The target was a bacterial carbonic anhydrase.

Target sequence: MSHICDAIVVCCIDFRFQKFIRDWTDKNLAGKTFDLVGYAGSTKDLDTILKQIDISVRLHRITRVVLIHHEECGAYGSESTPDRHRNDLFKAKSSILSLNPHLTVDLYYLTLSGEFISVSNP

Starting nanobody, numbered sequentially along the chain: QVQLVESGGGLVQAGGSLRLSCAASGFTSSIFLMAWFRRAPGKEREFVAAIFWSEGSTFYTDSVKGRFTISRDHAKNTVSLQMNSLRPEDTAVYYCATRLEDSNNLYWGQGTRVTVSA

The predicted pose of the binder on its target:
């Protein structure tokens, strides 16, 4: 049995966003397989998230990482600002690529209205 | 101790070709991934190409797709980078890197200089 899949999606556990994320993956990863990590604050606990991504790289040979942070994240509390989320997403991307240079890393800020805002430049 | 030795750099005119090689030795576990990076003068090191050692899947940065080909030789533990249709913006020091199956680190070679003149 093949243990190969296309991508890993990392997001927060927040219940308000799970349907948005499922709809996004149904559309943007249609016909593809992916690992899914739901963790409070998403990449806020970067060490934990990096370990999960490494499992997917080593065992499943993923080629794409999708990192999702969301508006008004409880794990961030009062520090849940767009700038803080963008900075944490870029830090995570840099750390991922430093060990796994072959990966494509896509970054999104997900709003309360369900808009996936691409984070393409610090 | 892991050693990576690059070779094949040089001076070439735009539109020309070069082939880089990197020989790996001294590893205690299997190679997982071999990669090429480059650093242009005054710029940060950037990813160029990678190959999974066992199954041979390849990956390229967009600016080199269709022009560069990465390949491996299991018997010699070498990775090569065939660079065709070279452009002046390809001028850089090219570095070989490897990740071993049980490692949390990339290992780096010393680099080989490629200069592409107009």

Every structure and every change in binding described here was computed rather than measured.

The first variant changed the binder's glycine 56 to aspartate and arginine 99 to valine, and my read was a probable loss in predicted affinity. In the starting template, Arg99 of CDR3 formed a salt bridge with target Asp54, hydrogen-bonded to target Asn100 and rested against target Leu99, whereas Gly56 of CDR2 had no lasting contact. The variant could not be placed reliably on the target. Valine cannot make arginine's polar interactions, a plausible cause, although the two substitutions were not separated.

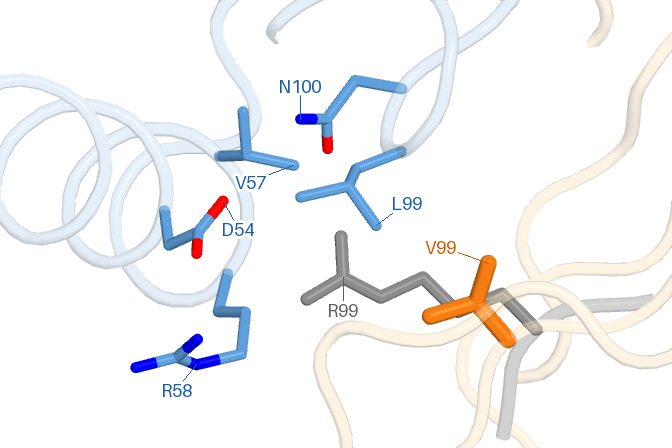
Arginine 99 to valine, with the old side chain in gray, the new one in orange, and target Asp54, Val57, Arg58, Leu99 and Asn100 in blue. The close-ups each come from a single predicted structure, whose polar contacts are dashed; some don't hold up in repeat predictions, and the text doesn't count them.

I assessed phenylalanine 32 to tyrosine in CDR1; the binder was predicted to underperform the template. Phe32 had packed against target Val57, Arg58 and Arg61, and with tyrosine no dependable binding mode emerged. The only added group was a hydroxyl, which may have been hard to accommodate against a valine and the hydrocarbon stems of two arginines.

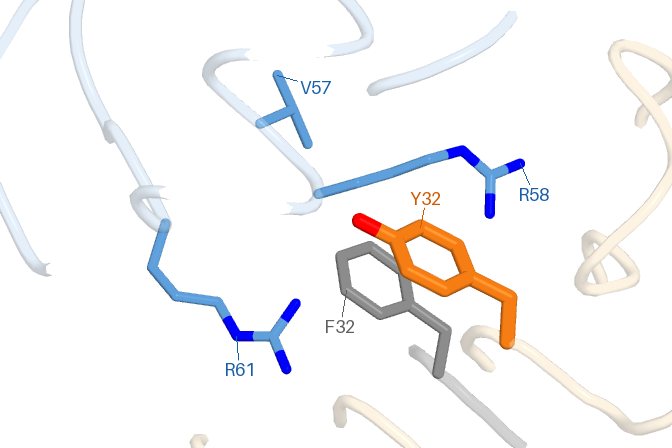
Phenylalanine 32 to tyrosine, beside target Val57, Arg58 and Arg61.

Predicted affinity after changing serine 103 to alanine in CDR3 was improved. Ser103 had made no consistent contact, while Ala103 just grazed target Leu99. Removing a hydroxyl next to a leucine could have suited that nonpolar surface, though so light a contact was thin evidence for a mechanism. This variant became the template.

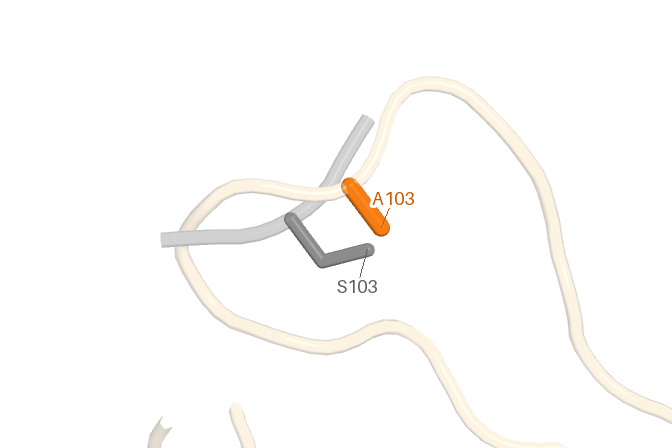
Serine 103 to alanine, with no target residue near enough to be drawn.

Looking at phenylalanine 32 to tyrosine again, now alongside Ala103, the computed binding verdict was strongly unfavorable. In this template the binder's Phe32 lay against target Val57 and Arg58, and tyrosine once more left the complex without a trustworthy arrangement. A loss in both backgrounds suggested that this helical patch preferred a ring with no polar tip.

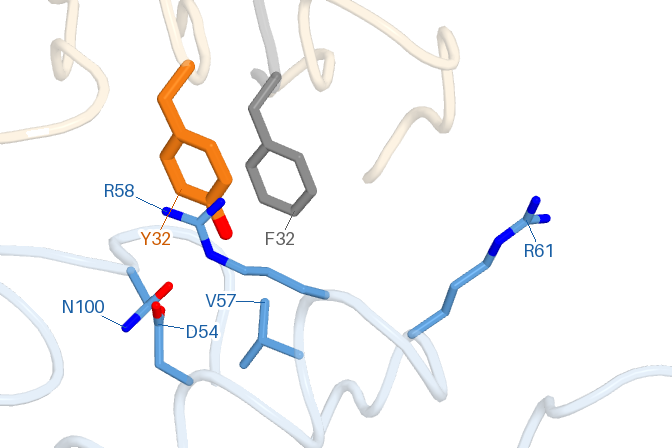
Phenylalanine 32 to tyrosine, with target Asp54, Val57, Arg58, Arg61 and Asn100.

My read on arginine 99 to leucine in CDR3 was a large loss in predicted affinity. Arg99 had linked target Asp54, Leu99 and Asn100, and the leucine variant found no well-defined position. Leucine retained hydrophobic bulk and removed a positive charge close to target Arg58, but could supply neither the salt bridge nor the hydrogen bond. Since this substitution was made alone, I inferred that those polar interactions outweighed any repulsion.

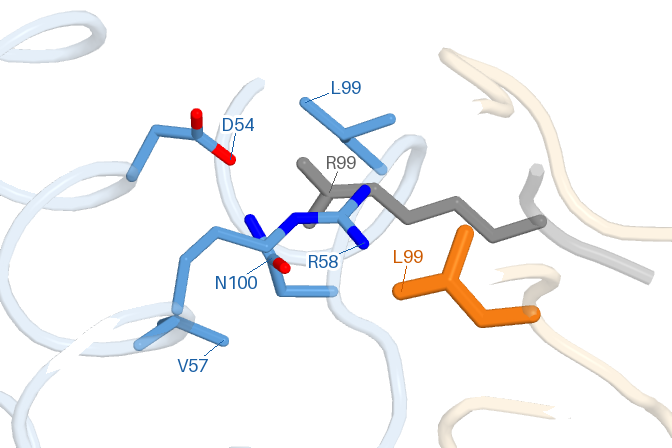
Arginine 99 to leucine, among target Asp54, Val57, Arg58, Leu99 and Asn100.

With asparagine 105 to glycine in CDR3, the modelled binder underperformed the template. Both residues only brushed target Leu99, so the contacts did not explain the difference. Glycine allows more backbone motion and might have loosened the loop.

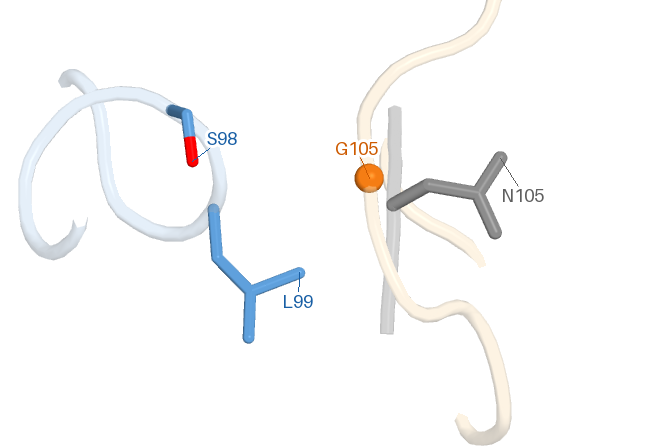
Asparagine 105 to glycine, near target Ser98 and Leu99.

After changing phenylalanine 52 to leucine in CDR2 and arginine 99 to valine in CDR3, expected affinity was reduced. Phe52 had packed against target His102, whereas Leu52 merely skimmed it and target Arg61. Val99 gave up the bonds to target Asp54 and Asn100, leaving faint contact with target Arg58 and Leu99. Elsewhere, binder Leu33 moved from target Pro101 to His102, and binder Glu101 gained a salt bridge with target Arg61. That new pairing apparently fell short of replacing what the two substitutions had removed.

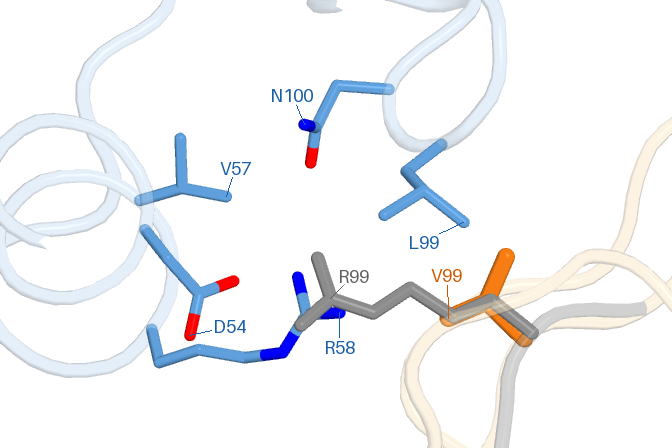
Arginine 99 to valine, with target Asp54, Val57, Arg58, Leu99 and Asn100.

For leucine 106 to serine in CDR3, the predicted verdict on binding was strongly unfavorable. Leu106 had covered target Leu99 and Pro101, two nonpolar residues where a helix gives way to a loop. With serine, the binder's placement became uncertain. A short polar side chain was probably unable to bury that surface as leucine had.

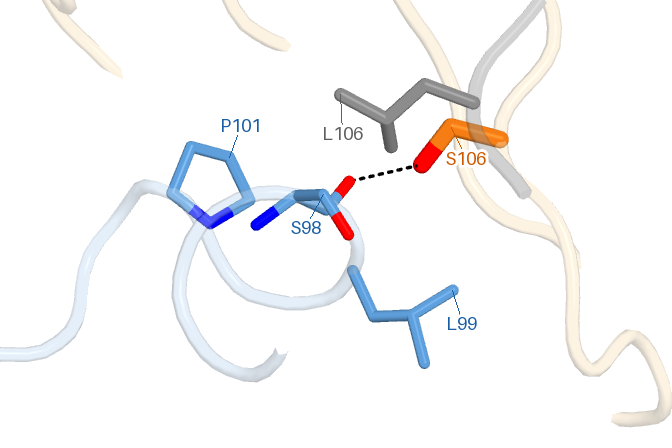
Leucine 106 to serine, facing target Ser98, Leu99 and Pro101.

I read serine 57 to threonine in CDR2 as a probable gain in computed affinity. Neither residue held a contact with the target, but two appeared elsewhere: binder Leu33 packed against target His102, and binder Arg99 against target Arg58. Threonine's beta branch may have steadied CDR2 and adjusted how the binder sat, an indirect effect that the contacts could not establish. Thr57 joined Ala103 in the template.

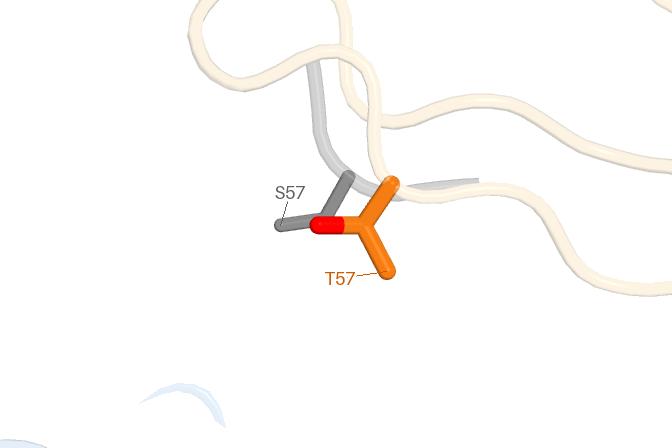
Serine 57 to threonine, with no target residue close enough to appear.

I assessed leucine 33 to tryptophan in CDR1; the binder was predicted to fall far below the template. Trp33 lay against target Pro101 and His102, just as Leu33 had. Binder Phe47, in the framework, gained packing with target His102, while binder Arg99 lost its packing with target Arg58. The bulky indole may have shifted the interface, but these modest changes did not account for the size of the drop.

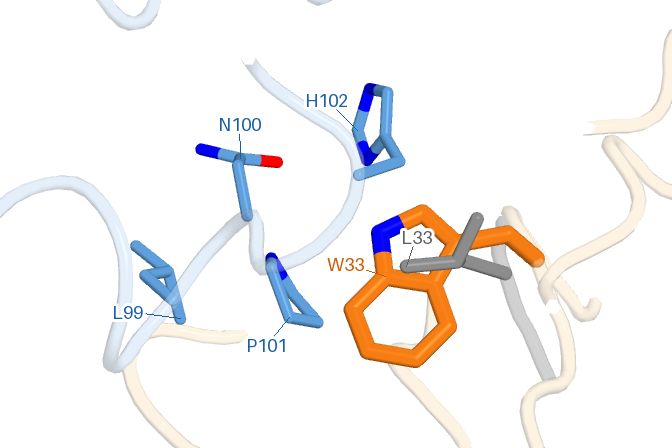
Leucine 33 to tryptophan, beside target Leu99, Asn100, Pro101 and His102.

Modelled affinity after changing leucine 33 to isoleucine and alanine 35 to serine, both in CDR1, was reduced. Ile33 kept target His102 but lost target Pro101, and position 35 had no stable contact before or after. Binder Phe47 again picked up target His102, while binder Leu106 no longer packed against target Leu99. Together with the tryptophan result, this suggested that leucine's shape mattered at position 33, although Ser35 could have contributed.

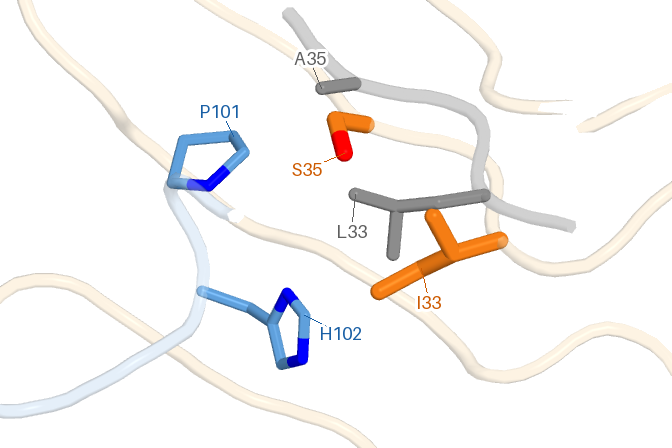
Leucine 33 to isoleucine and alanine 35 to serine, with target Pro101 and His102.

Looking at phenylalanine 52 to arginine together with threonine 57 to isoleucine, both in CDR2, the predicted binding verdict was favorable. Phe52 had rested against target Arg61 and His102. Arg52 gave up the histidine contact, kept the packing against target Arg61 and added a hydrogen bond to its backbone. An arginine can pack with its stem while donating to a carbonyl, which may explain its fit beside a residue of like charge. Ile57, like Thr57, had no persistent contact, but an indirect contribution remained possible, so neither substitution earned sole credit. Both were carried into the template.

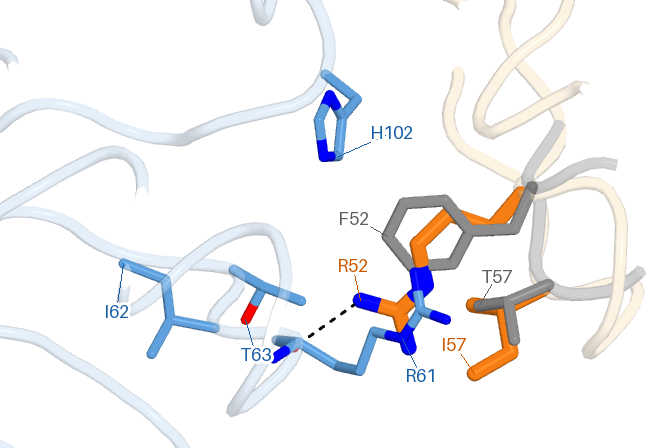
Phenylalanine 52 to arginine and threonine 57 to isoleucine, with target Arg61, Ile62, Thr63 and His102.

My read on asparagine 104 to phenylalanine in CDR3 was a probable loss in modelled affinity. Asn104 had lightly touched target Leu99, and Phe104 made only glancing contact with target Asp54 and Leu99. The ring seemed to add hydrophobic surface without finding a place to bury it.

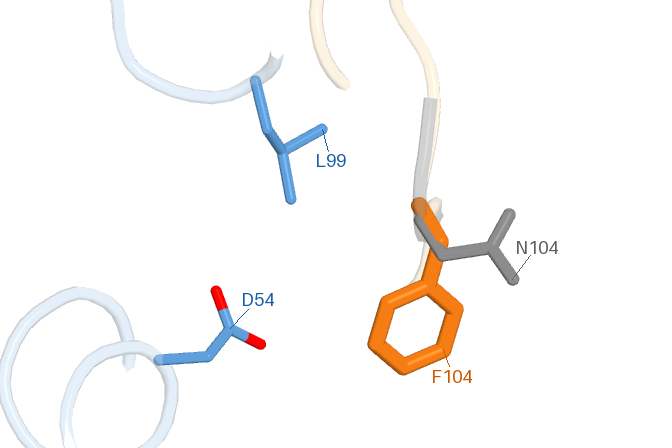
Asparagine 104 to phenylalanine, near target Asp54 and Leu99.

With arginine 52 to leucine in CDR2 and asparagine 105 to tyrosine in CDR3, the binder was computed to underperform the template. Leu52 lost the hydrogen bond to the backbone of target Arg61 and sat only loosely against that residue and target His102. Tyr105 did no more than graze target Leu99, as asparagine had. The weaker hold at position 52 was the more visible explanation, but the paired change left the cause open.

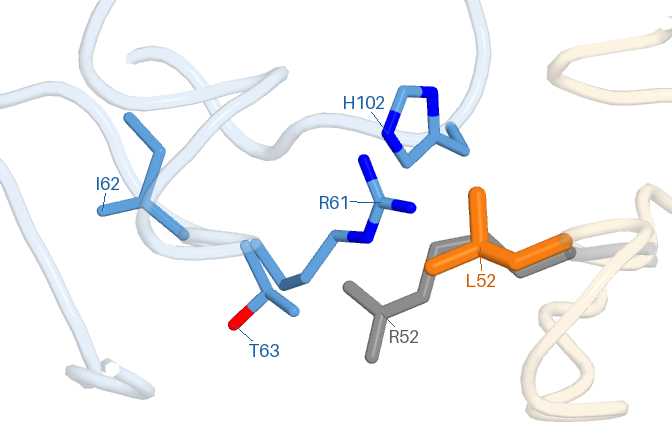
Arginine 52 to leucine, beside target Arg61, Ile62, Thr63 and His102.

After changing phenylalanine 32 to aspartate in CDR1 and phenylalanine 59 to leucine in CDR2, predicted affinity was sharply reduced. Phe32 had packed against target Val57, and Phe59 against target Thr63 and His102; without them, no convincing complex emerged. A carboxylate is a poor partner for valine, and leucine lacks the flat face of a ring, so either substitution or both could have been responsible.

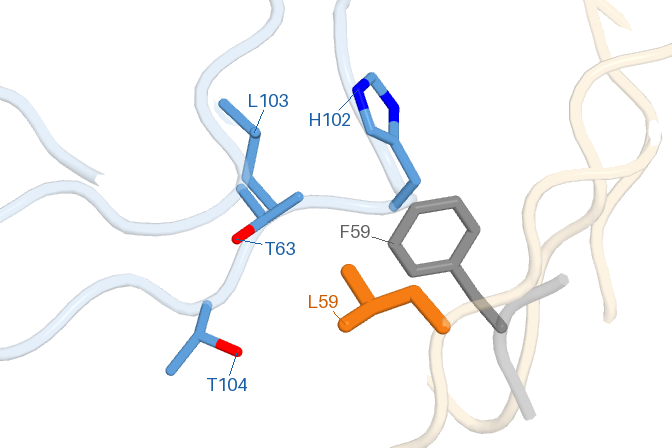
Phenylalanine 59 to leucine, with target Thr63, His102, Leu103 and Thr104.

For arginine 99 to tyrosine in CDR3, the computed binding verdict was strongly unfavorable. Arg99 had bonded to target Asp54 and Asn100 while packing against target Arg58 and Leu99, and the tyrosine variant had no reliable orientation on the target. Tyrosine offers size and a hydrogen-bonding group, so this result pointed to arginine's charge and flexible reach as the likely requirements.

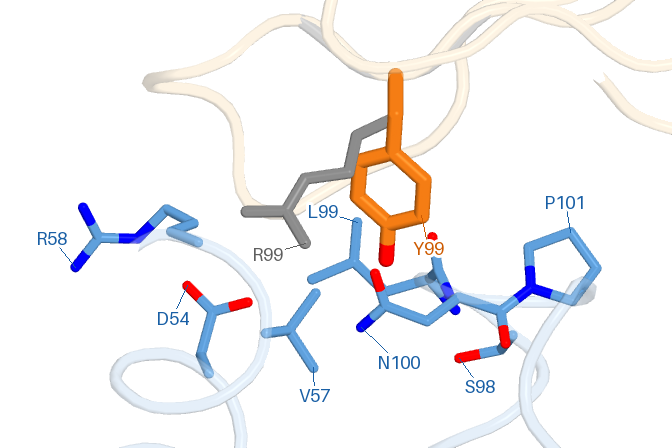
Arginine 99 to tyrosine, laid onto the template's pose, with target Asp54, Arg58, Leu99 and Asn100 among the residues drawn.

The best design overall was the variant that introduced Arg52 and Ile57. Relative to the start, it changed phenylalanine 52 to arginine, serine 57 to isoleucine and serine 103 to alanine. It was predicted to bind far better than the starting nanobody, through a confidently modelled interface that also included a salt bridge from binder Glu55 to target Arg61.

Final sequence: QVQLVESGGGLVQAGGSLRLSCAASGFTSSIFLMAWFRRAPGKEREFVAAIRWSEGITFYTDSVKGRFTISRDHAKNTVSLQMNSLRPEDTAVYYCATRLEDANNLYWGQGTRVTVSA

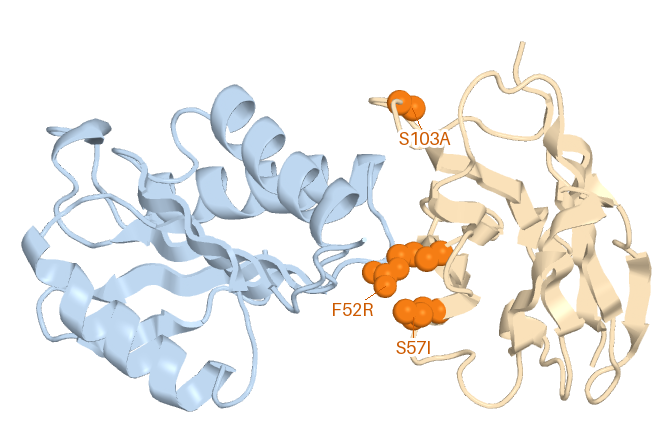
The whole final complex, with the target in pale blue, the binder in pale orange and the side chains that differ from the start as orange spheres.

Against this target, the predictions favored a few specific polar interactions set among well-fitted nonpolar side chains. Binder position 99 did best with arginine, reaching target Asp54 and Asn100. Phenylalanine was preferred at binder position 32, against target Val57, and leucine at binder positions 33 and 106, which together covered target Leu99, Pro101 and His102. Binder Phe59 lay against target Thr63 and His102, though it was never changed alone, and the untested framework residues Phe37 and Phe47 added packing around target Pro101. In CDR2, the predictions favored Arg52, bonded to the backbone of target Arg61, in combination with Ile57. At the edge of the interface, they preferred alanine to serine at binder position 103.

The predictions argued against valine, leucine or tyrosine at binder position 99, polar groups at 32 or 106, and tryptophan at 33. Phenylalanine at 104 and glycine at 105 were also disfavored, even though those positions hardly met the target. Isoleucine at 33 and leucine at 52 or 59 appeared only in paired variants with lower predicted affinity, so the case against each was less direct.